Mutating a minibinder against a Cytophagia nucleotidyltransferase domain-containing protein

A phenylalanine just past the end of a helix marked the site on this target, a nucleotidyltransferase domain-containing protein from Cytophagia. The starting design was a 92-residue minibinder. Every structure and effect reported here came from prediction, and none was measured.

Target sequence: MTDVQAIIELAKDKLVAVYHPLAIYLFGSYAWGEPNKYSDLDFMIIVNDEDELERPESYRGYEALFGLKMATDLLINRKSDFIKRSLHRSTLHYKIYKEGIKLYGDI

Starting binder: MRRFRFTLEIEREGEKIRITVRDERGRSITVTADRDNLNYASHQAAIAVVRLIAAELGVPVSEALGGSFRELRRIIREALEKGLSEITVEVN

The predicted pose of the binder on its target:
Amino acid sequence: MTDVQAIIELAKDKLVAVYHPLAIYLFGSYAWGEPNKYSDLDFMIIVNDEDELERPESYRGYEALFGLKMATDLLINRKSDFIKRSLHRSTLHYKIYKEGIKLYGDI
Amino acid sequence: MRRFRFTLEIEREGEKIRITVRDERGRSITVTADRDNLNYASHQAAIAVVRLIAAELGVPVSEALGGSFRELRRIIREALEKGLSEITVEVN
């Protein structure tokens, strides 16, 4: 397991513990691009429409990942919002759904 | 809208930098990053800022950040790149 892969796995586990999500996708340069050692890890966290707070917020995730040794970018979407946006080919959500790396769960 | 002012005190220790984020009451949090990794440095300093805001407001950190974490990182990244020793953060 590469150092980056170990970091991705650790981040995924921590985010699962915080959000209890339906799914987590890795996107951005580490999923479909040309990352370098300064690139962010980009995560899309998909939560149940009914099991989360009225407004999902990302700071709990950033706090849980403190000290991870890589910068992260966290997007949290309710399942219904993610699916709706992913139907349109011009959206980041479409690309995440089609080309993202599914780290956890299923929707 | 609330405005918070912080100083950024930067010290080089070989390959690493130490960034001490200090609020107006003198509370501080120090973070460490590789000196050439400003994305990680600004990410960690942003977490320090949110922790200090939480302390000032007397709330959990999850309730302190009213604005975008990405925007806060951007503000800090620019300050580090330009060698600025102070930032102002606005929260709704």

That phenylalanine, target Phe66, followed a helix bearing Tyr59, Tyr62 and Glu63, and began a loop leading to a strand with Thr72 and Asp73. The binder's first helix met the target's helix and loop, while its second helix reached the tyrosines and the strand. Each mutation was made in the binder, on the running best.

Mutant 1. The model said Arg51Tyr weakened the interface. Arg51, in the first helix, had formed a salt bridge with target Glu63 and rested against Phe66. Tyrosine cannot supply that positive charge, a possible cause, but the mutant had no reliable placement from which to read contacts.

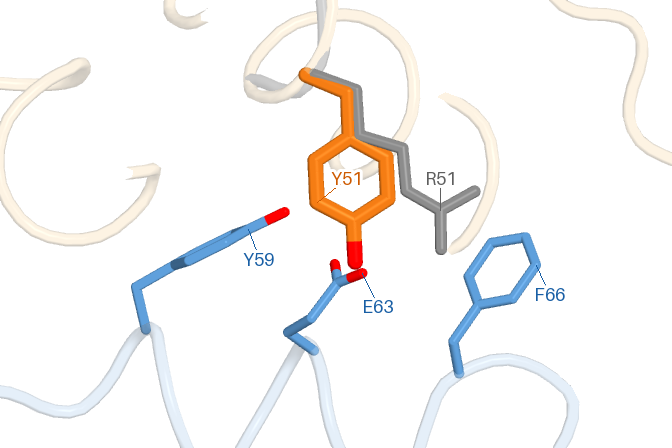
Arg51Tyr overlaid on the earlier design's pose, with the old side chain gray, the new one orange, and target Tyr59, Glu63 and Phe66 blue. The close-ups each come from a single predicted structure, whose polar contacts are dashed; the text follows the consensus of the predictions, so the two can differ.

Mutant 2. Introducing Phe69Tyr decreased the predicted affinity. Phe69, in the second helix, had lain against target Tyr59 and Tyr62. An added hydroxyl may be awkward to accommodate among these rings, though the mutant's position was too uncertain to tell.

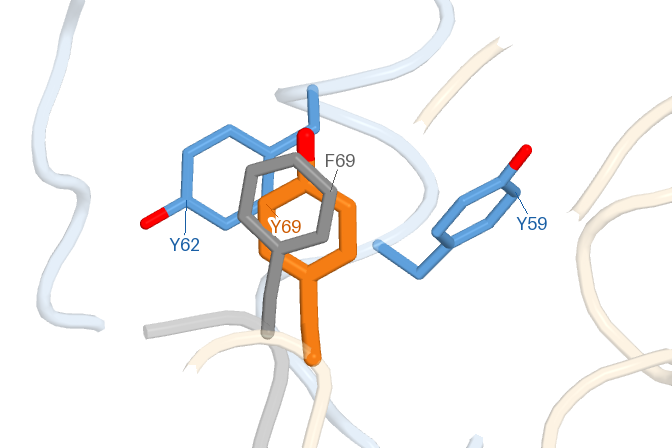
Phe69Tyr with target Tyr59 and Tyr62.

Mutant 3. For this binder, His43Gln greatly helped predicted binding. In the first helix, histidine had touched target Ala71 and hydrogen-bonded to Thr72's backbone and side chain. Glutamine kept the backbone bond and leaned on Tyr62. Binder Asp36 lost its hydrogen bond to target Tyr38, and binder Arg73 its salt bridge to target Asp40. The contacts did not explain the gain, though a flexible amide may fit more easily than a ring. This became the running best.

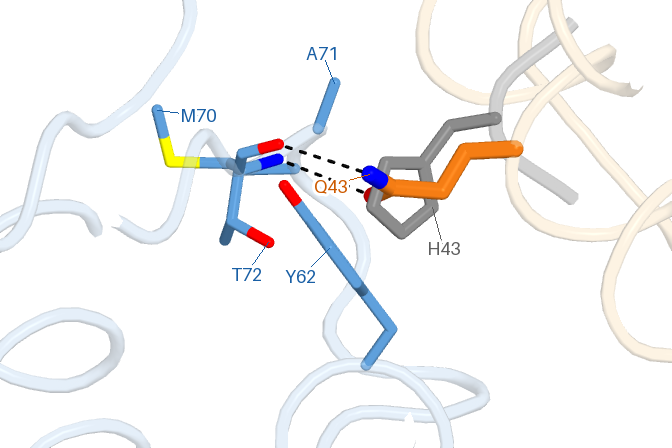
His43Gln with target Tyr62, Met70, Ala71 and Thr72.

Mutant 4. Carrying Gln43Asn, the binder was predicted to be much weaker than the running best. No trustworthy arrangement of the complex emerged. Asparagine has the same amide on a shorter chain, so it perhaps fell short of target Thr72's backbone.

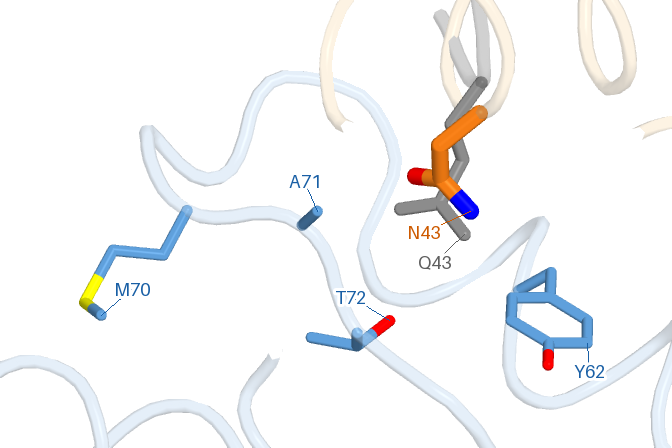
Gln43Asn with target Tyr62, Met70, Ala71 and Thr72.

Mutant 5. Tyr40Gln appeared to impair modelled binding. Tyr40, in the first helix, had covered target Lys69, Met70 and Ala71 and hydrogen-bonded to Lys69's backbone. Glutamine touched the same residues and bonded to Leu68's backbone instead, while binder Gln43 gained a bond to target Thr72 and binder Gln44 a contact with target Gly67. The broad aromatic face probably covered the loop better.

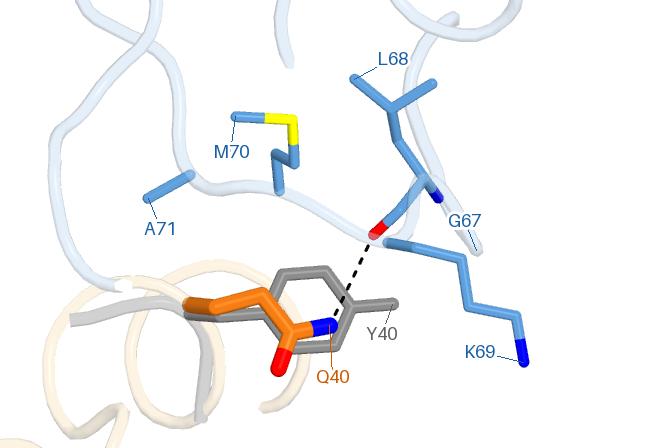
Tyr40Gln with the target loop from Gly67 to Ala71.

Mutant 6. The model said Phe69Leu severely weakened the interface. Leucine still touched target Tyr59 and Tyr62, but binder Asn39 lost a hydrogen bond to target Asp40. Hydrophobicity alone seemed insufficient, suggesting that the tyrosines favored a flat aromatic partner.

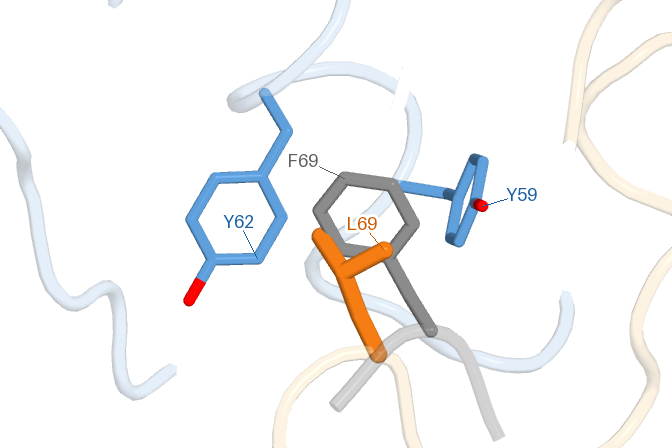
Phe69Leu with target Tyr59 and Tyr62.

Mutant 7. Introducing Gln44Glu increased the predicted affinity. Like glutamine, this first-helix glutamate lay against target Phe66 and hydrogen-bonded to Gly67's backbone. Binder Gln43 also gained a bond to Thr72's side chain. A carboxylate may accept a backbone hydrogen bond more strongly, or suit a loop carrying Lys69, although no salt bridge appeared. The running best now held His43Gln + Gln44Glu.

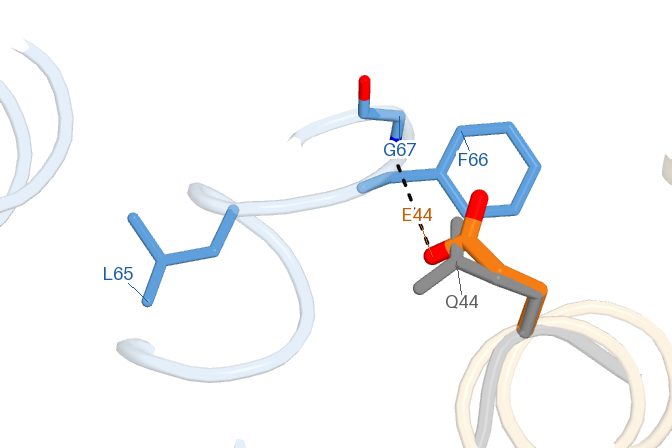
Gln44Glu with target Leu65, Phe66 and Gly67.

Mutant 8. For this binder, Arg73Phe strongly hindered predicted binding. Arg73, in the second helix, had hydrogen-bonded to target Thr72's backbone, whereas phenylalanine made no lasting contact. Binder Gln43 lost its bond to Thr72's side chain and binder Tyr40 left target Gly67, though binder Asp34 reached target Tyr38. A bulky nonpolar ring may have suited this polar spot poorly.

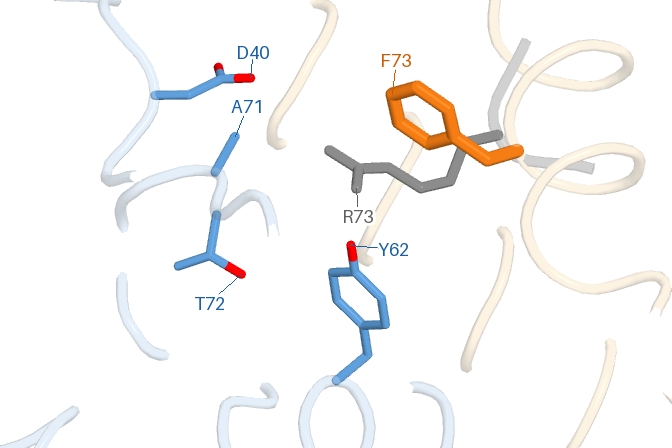
Arg73Phe with target Asp40, Tyr62, Ala71 and Thr72.

Mutant 9. Carrying Ile47Ala, the binder was expected to be far weaker than the running best. In the first helix, isoleucine had spanned target Glu63 and Phe66, but alanine reached only Phe66. Binder Val31 lost Phe66 and binder Tyr40 loosened on the loop, while binder Arg70 and Arg73 picked up packing contacts. Removing hydrophobic bulk probably left a gap and let the binder shift.

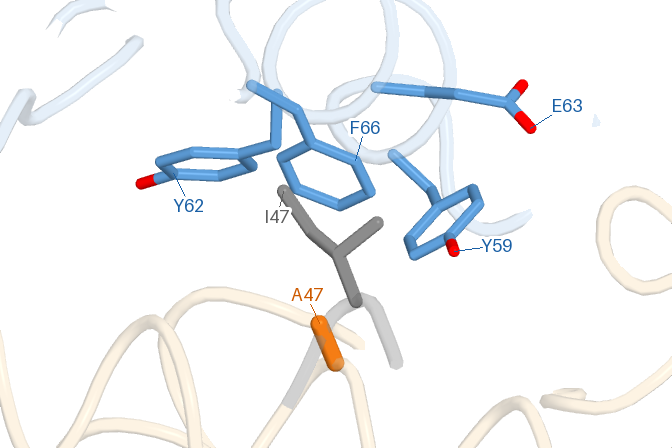
Ile47Ala with target Tyr59, Tyr62, Glu63 and Phe66.

Mutant 10. Phe69Tyr, now alongside His43Gln + Gln44Glu, appeared to impair modelled binding again. This time the ring could be placed, still against target Tyr59 and Tyr62. Binder Tyr40 lost target Gly67, and binder Asp34 gained target Tyr38. The hydroxyl found no hydrogen-bond partner on the target, so it may have added a cost without a return.

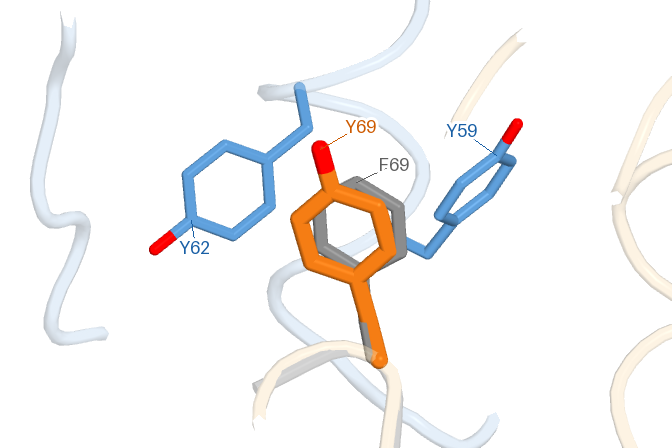
Phe69Tyr with target Tyr59 and Tyr62.

Mutant 11. The model said Tyr40Gln, repeated on the current running best, greatly weakened the interface. Tyrosine here had covered target Gly67 through Ala71 and bonded to the backbones of Leu68 and Lys69. Glutamine kept only contact with Lys69. Binder Lys16 also came near that like-charged lysine, and binder Val61 lost target Glu63. The penalty exceeded mutant 5's, plausibly because tyrosine now had more to lose.

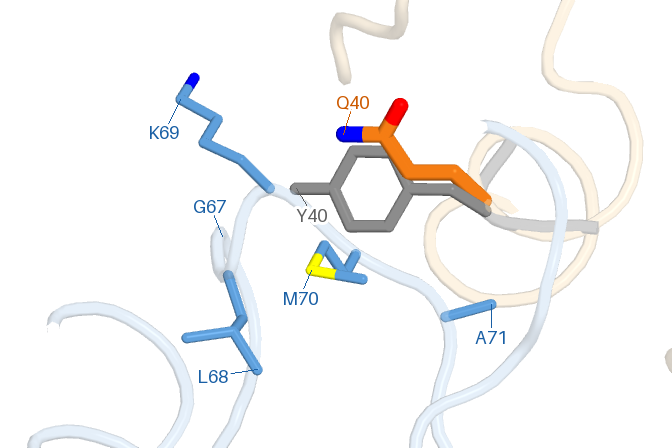
Tyr40Gln with the target loop from Gly67 to Ala71.

Mutant 12. Introducing Arg70Ala left the predicted affinity about unchanged. The second-helix arginine had formed a salt bridge with target Asp73, and alanine made no consistent contact. The pair apparently contributed little, as is common where water competes for charged groups.

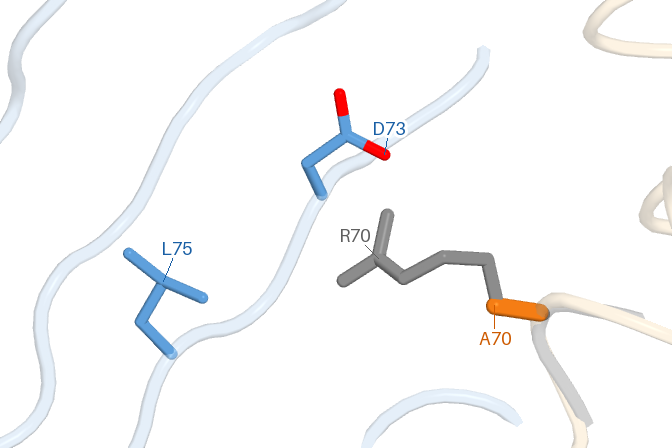
Arg70Ala with target Asp73 and Leu75.

Mutant 13. For this binder, Arg51Met sharply hindered predicted binding. Methionine preserved the packing against target Phe66 but lost the salt bridge to Glu63. A long nonpolar chain was not enough, which suggested that this charge pair mattered far more than the one removed in mutant 12.

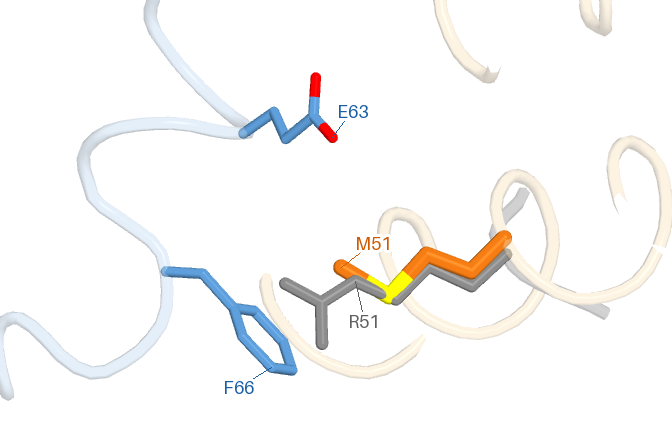
Arg51Met with target Glu63 and Phe66.

Mutant 14. Carrying the reversion Gln43His, the binder was predicted to be much weaker than the running best. Histidine kept glutamine's hydrogen bonds to target Thr72 and its contact with Ala71. However, binder Tyr40 lost target Gly67 and Ala71, and target Tyr59 exchanged binder Val61 for binder Leu65 and the Phe69 backbone. The rigid ring may have satisfied Thr72 only by displacing other parts of the interface.

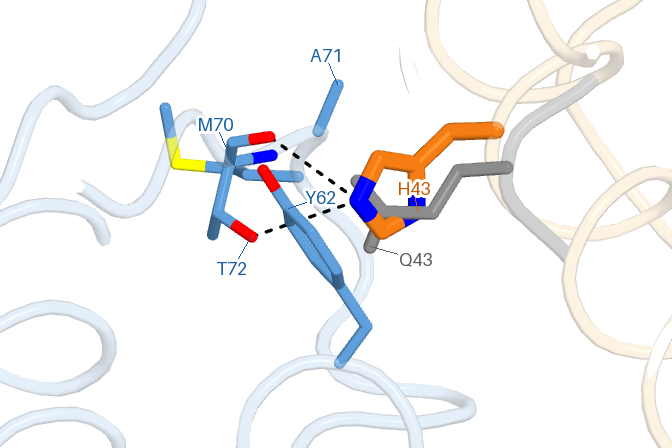
Gln43His with target Tyr62, Met70, Ala71 and Thr72.

Mutant 15. Arg73His appeared to have essentially no effect on modelled binding. Histidine held no persistent contact, and binder Asn39 gained target Ala71. The bond to Thr72's backbone vanished and binder Tyr40 and Gln43 lost the same contacts as in mutant 8, so those losses could not explain that earlier penalty. Histidine's smaller, polar ring may simply have been easier to accommodate.

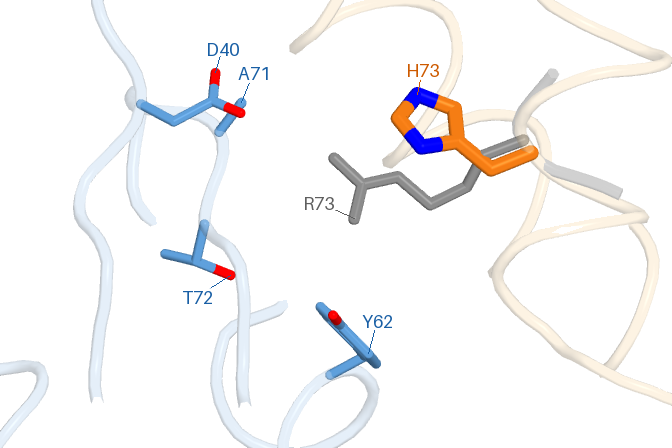
Arg73His with target Asp40, Tyr62, Ala71 and Thr72.

Mutant 16. The model said Arg51Gln greatly weakened the interface. Glutamine only grazed target Tyr59 and Glu63, giving up the salt bridge and the Phe66 packing. Binder Val61 lost Glu63, while binder Ser62 met target Glu54. A shorter, neutral polar group seemed unable to replace arginine's reach and charge.

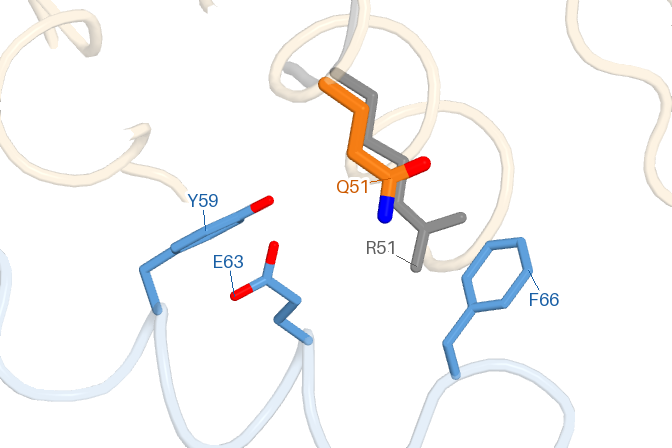
Arg51Gln with target Tyr59, Glu63 and Phe66.

Mutant 17. Introducing Glu44Arg greatly decreased the predicted affinity, and the complex could not be placed with confidence. Glutamate had contacted target Phe66 and Gly67's backbone. Arginine is larger, a poor hydrogen-bond acceptor and possibly repelled by target Lys69, though no structure could confirm these reasons.

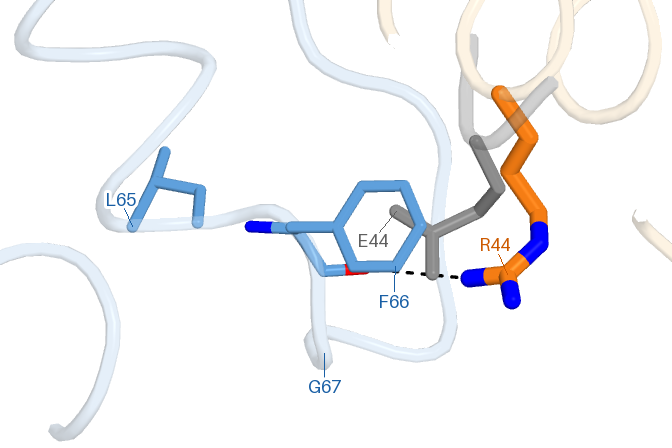
Glu44Arg with target Leu65, Phe66 and Gly67.

The overall best was mutant 7, carrying His43Gln + Gln44Glu. Its interface was confidently modelled, and its predicted binding was far better than the starting design's.

Final binder: MRRFRFTLEIEREGEKIRITVRDERGRSITVTADRDNLNYASQEAAIAVVRLIAAELGVPVSEALGGSFRELRRIIREALEKGLSEITVEVN

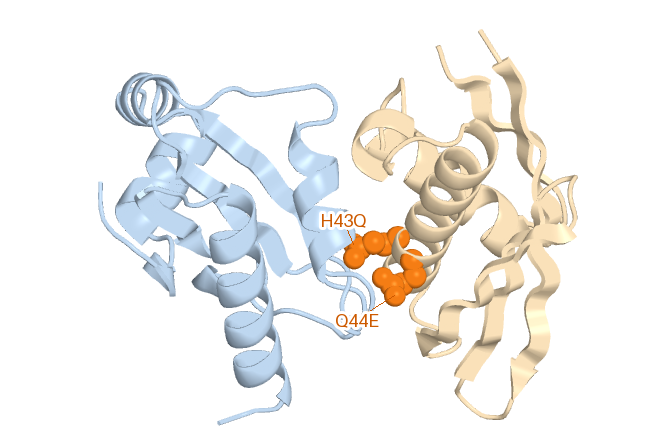
The final complex, with the target pale blue, the binder pale orange and the side chains that differ from the start as orange spheres.

Against this target, the predictions favored close packing around Phe66 and the helix tyrosines, together with hydrogen bonds along the backbone from Gly67 to Thr72. On the binder, that meant a bulky hydrophobic Ile47 against target Phe66, Arg51 paired with target Glu63, and the unsubstituted ring of Phe69 against target Tyr59 and Tyr62. Along the loop and strand, they favored an aromatic Tyr40, an acidic Glu44 at target Gly67 and a long, flexible Gln43 at target Thr72. Binder position 70 tolerated alanine, and position 73 tolerated histidine.

The changes to avoid, by these predictions, were losing the charge at binder position 51, shrinking 47, removing the ring at 40, and placing leucine or tyrosine at 69, histidine or asparagine at 43, arginine at 44 or phenylalanine at 73.